User: The target is a DUF386 domain-containing protein from Bullifex.

Target sequence: MQLANGYNRMIITTIDQLSNYIPQIPLLDLVCSELKQSKLLSLDEGRYELFGDSVFYMVNLYTSSENNDMMYEFHKKYIDVQVMLSGSEVCLWSNTDADLNTIDPSIKDISFKYIEKESAKLYLDTGNVAIFFPGELHKPGLDSGYRKENRKIVFKIKY

Starting binder: MSRKRRYFLVVVRGRRKDGRMDREPVVVTEEELEEVLEVLYMFPAVVQEVSEEEFERIRKKVRGLSAFLKLVSEDFEPIPGEHAPIRLEDLR

Expert: Every structure and binding outcome here is computed rather than measured.

User: Before I order M21I + R23T, does it hurt binding?

Expert: No, it is predicted to help and becomes the best design so far. On the binder's second strand, Ile21 still rests on target Tyr62 but lacks methionine's backbone hydrogen bonds. Thr23 trades arginine's salt bridges to target Asp69 and Glu73 for a hydrogen bond to Asp69, and removes a positive charge beside target Lys139. The pose shifts, forming salt bridges from binder Asp18 and Arg20 to target Arg147 and Glu66, respectively. Neither mutation can take sole credit.

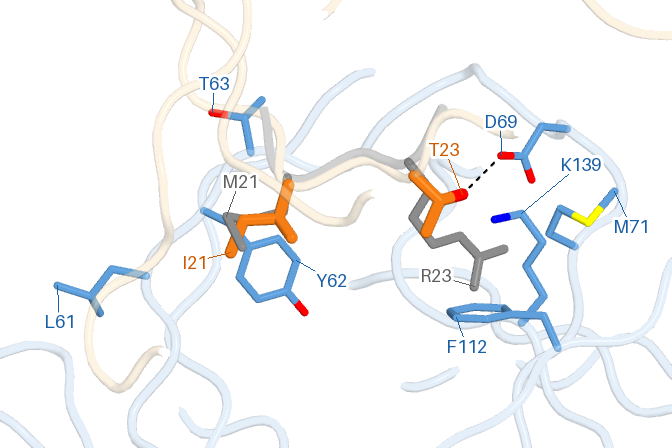
M21I + R23T near target Tyr62, Asp69 and Lys139, with old side chains gray, new ones orange and target residues blue. In every panel, a dashed line is a polar contact in that particular model; the discussion ignores those that don't recur across predictions.

User: Explain what D22S + A84D does to binding.

Expert: It impairs predicted binding. Binder Asp22 hydrogen-bonds to target Ser65 and lies against Asn67, whereas serine only grazes Ser65. Loop position 84 makes little contact either way. The binder's Arg20 also loses its bridge to target Glu66, suggesting a looser second strand.

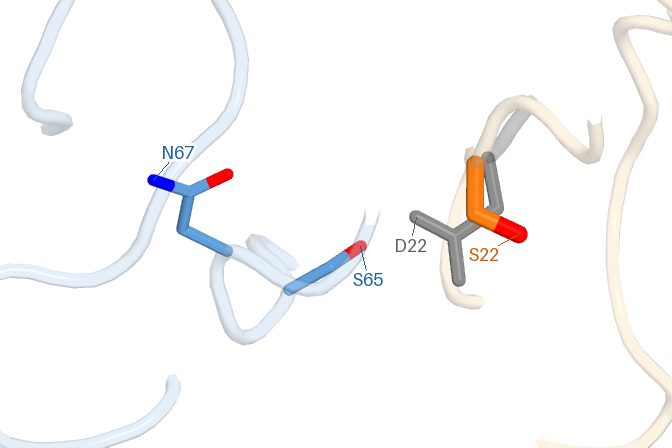
D22S beside target Ser65 and Asn67.

User: Compared with the best design so far, does H83D improve binding?

Expert: Yes, predicted binding improves, and the mutation is kept. Both residues at this loop position merely brush target Lys108, so contacts don't explain the gain. Aspartate's negative charge may suit the nearby target Lys108 and Arg47.

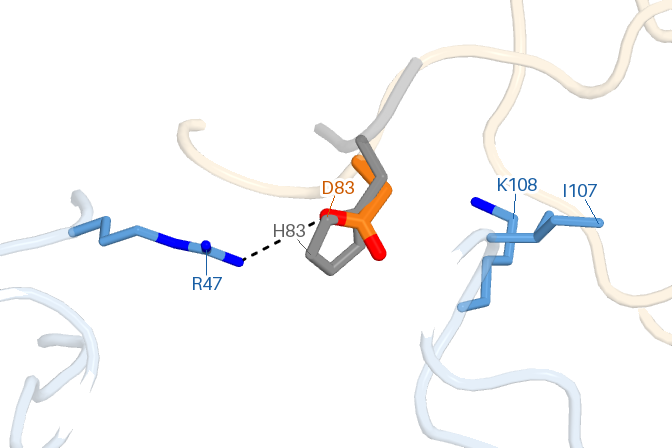
H83D with target Arg47, Ile107 and Lys108.

User: Would R20L + A45T cost me binding?

Expert: Yes, predicted binding suffers badly. Binder Arg20 lies along target Thr63, Ser65 and Arg147 and pairs with Glu66, while binder Ala45, on the third strand, skims target Lys108. The mutant has no reliable modelled placement, so its contacts are unknown and either mutation could be responsible.

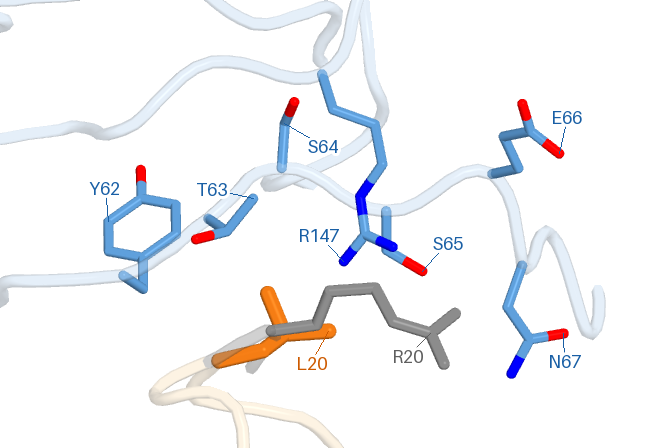
R20L among target Thr63, Ser65, Glu66 and Arg147.

User: What does R20Q + P25H do to binding?

Expert: It greatly impairs predicted binding. Binder Gln20 replaces the salt bridge with hydrogen bonds to target Ser65 and the Glu66 backbone. His25 keeps proline's contacts with target Asp69 and Met71 and adds a hydrogen bond to Asp69, but binder Thr23 leaves target Phe112. Losing proline's rigidity may outweigh the extra bonds, though its effect isn't isolated.

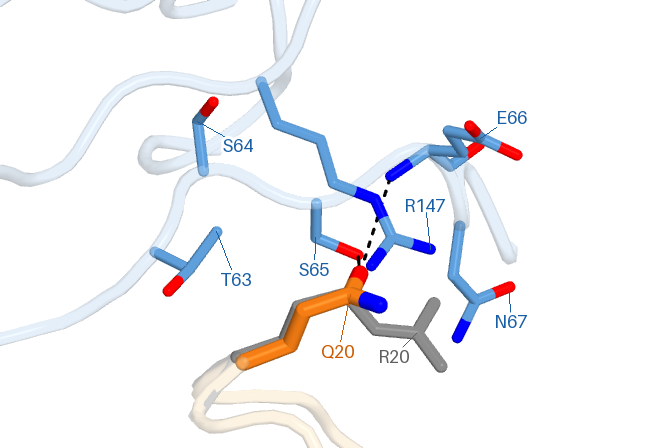
R20Q near target Thr63, Ser65 and Glu66.

User: Does R20S bind better than the best design so far?

Expert: No, predicted binding is on a par, so Arg20 stays. Serine retains only the contact with target Ser65, giving up the Glu66 bridge but also the repulsion from target Arg147. These may cancel. Arginine looks dispensable, which casts suspicion on A45T and P25H, although leucine and glutamine might behave differently from serine.

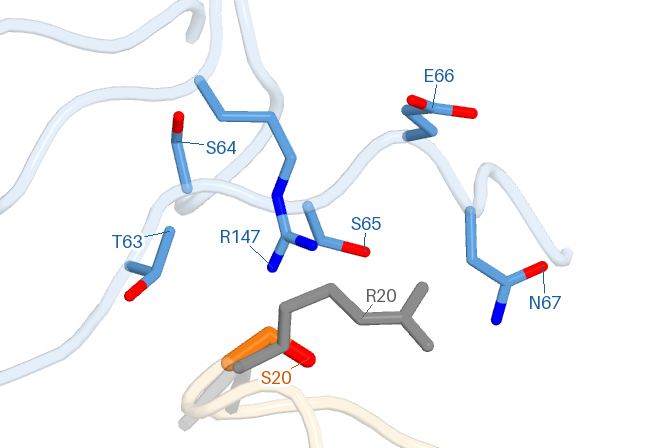
R20S near target Ser65, Glu66 and Arg147.

User: Before K61E goes on my order sheet, does it hurt binding?

Expert: Yes, predicted binding falls steeply. On the binder's second helix, glutamate leans on target Tyr114 just as lysine does, but it plausibly repels target Glu116 nearby. Farther away, binder Arg20 and Asp22 lose their bonds to target Glu66 and Ser65.

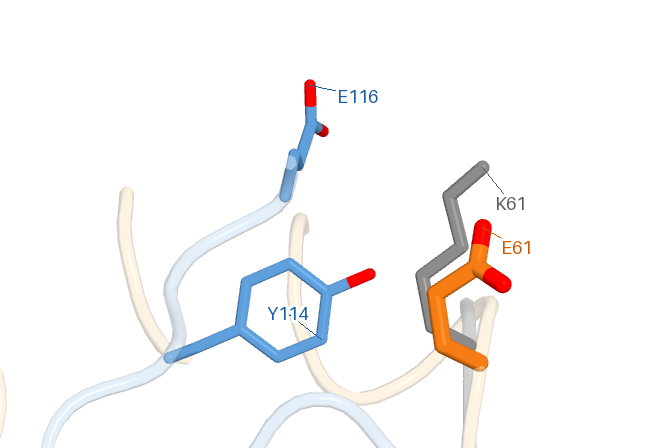
K61E beside target Tyr114 and Glu116.

User: Explain how R20G + I21V affects binding.

Expert: It is predicted to weaken binding severely. Binder Gly20 sheds arginine's contacts and scarcely reaches target Thr63. Val21 still meets target Tyr62, while binder Pro80 leaves target Glu45. Since serine is tolerated at 20, glycine's flexibility or valine's smaller surface seems a likelier cause than the missing salt bridge.

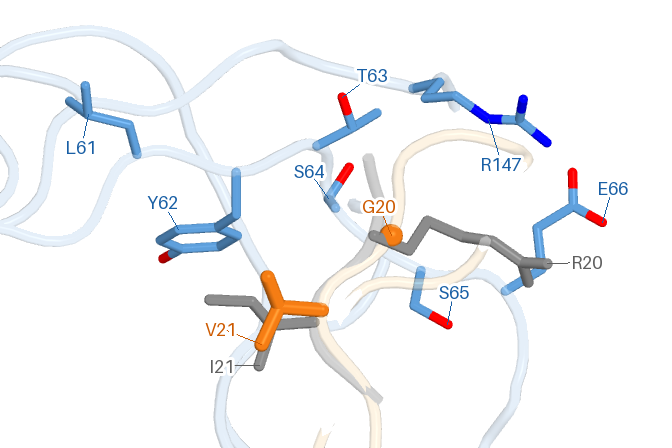
R20G + I21V with target Tyr62, Thr63 and Glu66.

User: Is D18W + P80N an improvement on the best design so far?

Expert: No, predicted binding declines sharply. Both positions lie in binder loops. Trp18 exchanges aspartate's salt bridge with target Arg147 for a backbone hydrogen bond to Thr63, and Asn80 drops proline's contact with target Glu45. Either loss could matter.

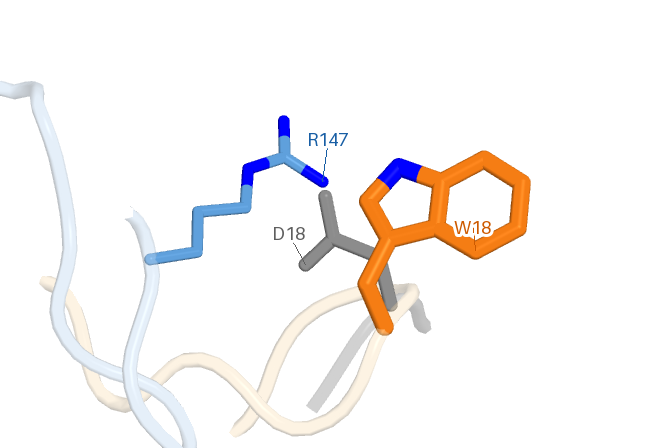
D18W beside target Arg147.

User: If I order I21V + K61L, does binding suffer?

Expert: Yes, it is expected to weaken. Like the residues they replace, binder Val21 and Leu61 touch target Tyr62 and Tyr114, respectively. Binder Pro80 again loses target Glu45, as in the other Val21 mutant. That hints at valine, but leucine also removes a positive charge near target Glu116.

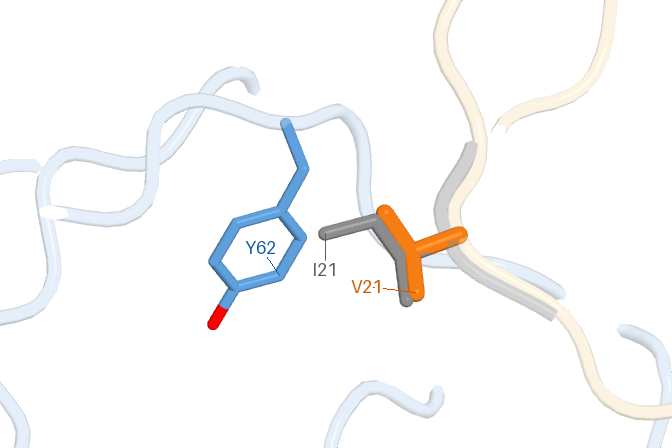
I21V beside target Tyr62.

User: Explain the effect of S66E on binding.

Expert: It leaves predicted binding essentially unchanged and isn't kept. Neither serine nor glutamate at this site on the binder's third helix makes lasting contact with the target.

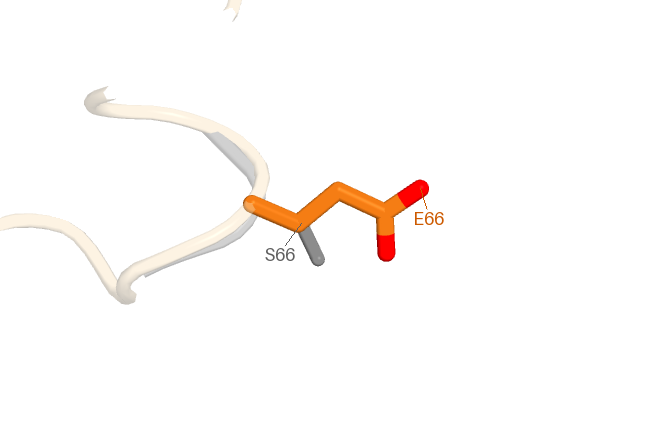
S66E, with no target residue close enough to draw.

User: Against the best design so far, does V11F + E24H improve binding?

Expert: No, predicted binding is far poorer, with no dependable pose. Binder Val11, on the first strand, sits against target Phe112, whereas binder Glu24 hardly meets target Asp69. A bulky phenylalanine may crowd Phe112, but the histidine cannot be cleared.

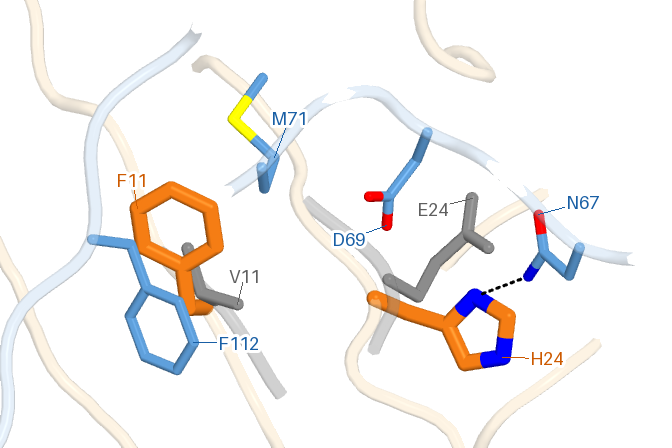
V11F + E24H near target Asp69, Met71 and Phe112.

User: Before I order F43L + K61H, does it harm binding?

Expert: No, it is predicted to help and becomes the best design so far. Loop position 43 has no steady target contact with either residue. Binder His61 keeps lysine's contact with target Tyr114, and its ring may suit the tyrosine without repelling Glu116. Binder Ile21 gains target Asn60, and the backbone of binder Thr23 hydrogen-bonds to target Asn67. The two mutations' contributions can't be separated.

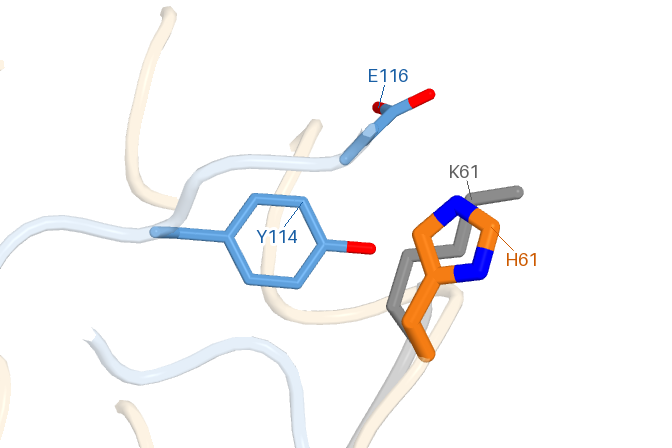
K61H beside target Tyr114 and Glu116.

User: What does R20E + I21M do to binding?

Expert: It impairs predicted binding. Binder Glu20 hydrogen-bonds to target Ser65 but replaces the bridge to target Glu66 with a possibly repulsive charge. Met21 touches target Asn60 and Tyr62 as isoleucine does, though its unbranched side chain may steady the strand less well.

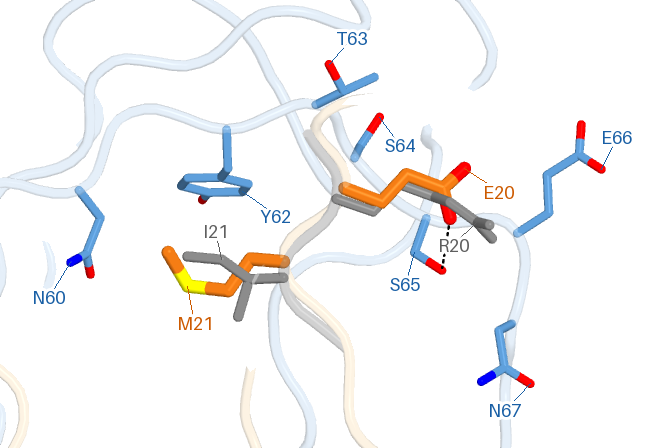
R20E + I21M near target Asn60, Tyr62, Ser65 and Glu66.

User: Does R57A + P85I bind better than the best design so far?

Expert: No, predicted binding declines. On the binder's second helix, Ala57 loses arginine's salt bridge with target Glu116. Loop residue Ile85 reaches target Lys108, where proline has no steady contact, but binder Ile21 leaves target Asn60. The lost bridge is a plausible cause.

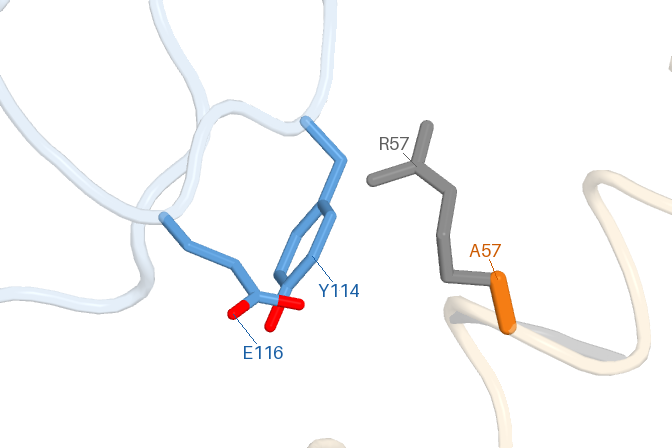
R57A near target Tyr114 and Glu116.

User: Would ordering P25R + E82V cost me binding?

Expert: Yes, predicted binding drops heavily, and no trustworthy pose emerges. Binder Pro25 nestles against target Asp69 and Met71, while loop residue Glu82 only grazes target Met58. Both mutants replacing Pro25 fare badly, suggesting its compact ring matters, though each carries another mutation.

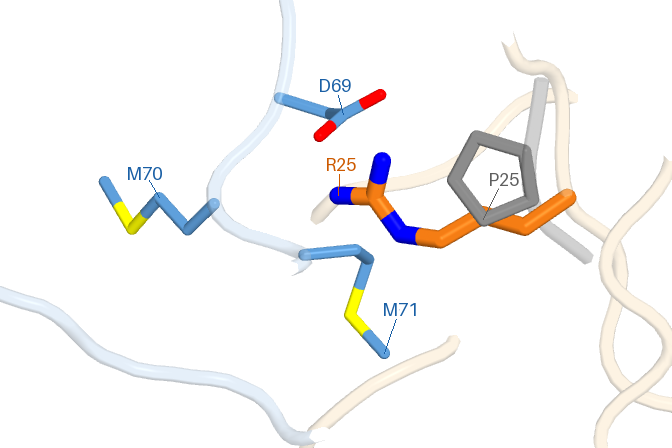
P25R beside target Asp69 and Met71.

User: Explain what D18S + Q48R does to binding.

Expert: It weakens predicted binding. Binder Ser18 gives up the bridge to target Arg147 and just brushes Thr63. On the third strand, Arg48 keeps glutamine's hydrogen bond to the target's Phe112 backbone and reaches Thr102, but loses the bond to Ser111. Either lost polar pairing could account for the decline.

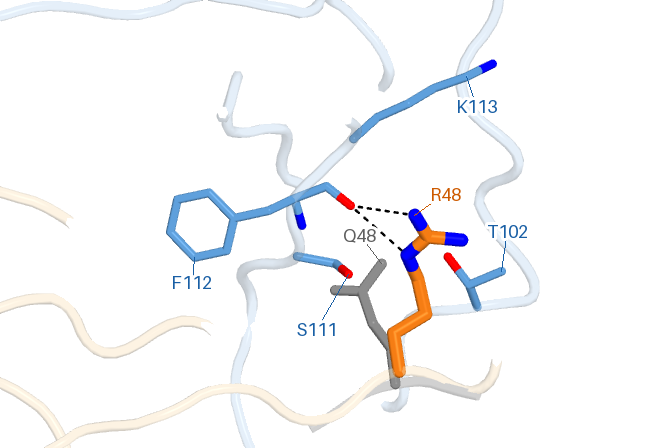
Q48R near target Thr102, Ser111 and Phe112.

User: Which design is best overall, and what does this target want?

Expert: The best carries M21I + R23T + F43L + K61H + H83D and is predicted to bind far better than the starting binder.

Final sequence: MSRKRRYFLVVVRGRRKDGRIDTEPVVVTEEELEEVLEVLYMLPAVVQEVSEEEFERIRKHVRGLSAFLKLVSEDFEPIPGEDAPIRLEDLR

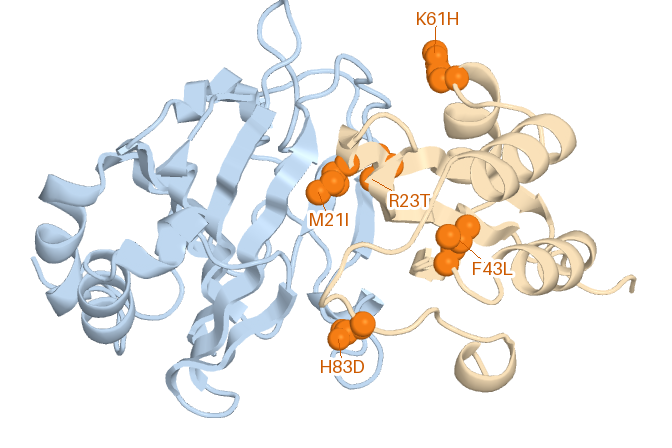
The final complex, with the target pale blue, the binder pale orange and mutated side chains as orange spheres.

The predictions favor a binder strand running along target residues 60 to 71. Gly19 pairs with the target's Thr63 backbone, Ile21 covers Asn60 and Tyr62, the small polar Asp22 and Thr23 hydrogen-bond to Ser65, Asn67, Asp69 and Lys139, and Pro25 meets Met71. Position 20 accepts arginine or serine.

They also favor modestly sized nonpolar side chains, the binder's Leu9, Val11 and Val46, over target Met71 and Phe112, with binder Gln48 bonding alongside and Ile58 and His61 against target Tyr114. Charges are best matched: binder Arg15 to target Glu45, Asp18 to Arg147, Arg57 to Glu116, and Asp83 near Lys108.

The clearest thing to avoid is glutamate at binder position 61. On the weaker evidence of paired mutations, the predictions also disfavor bulk at 11, glycine or glutamate at 20, valine at 21, and replacing Asp18, Asp22, Pro25 or Arg57.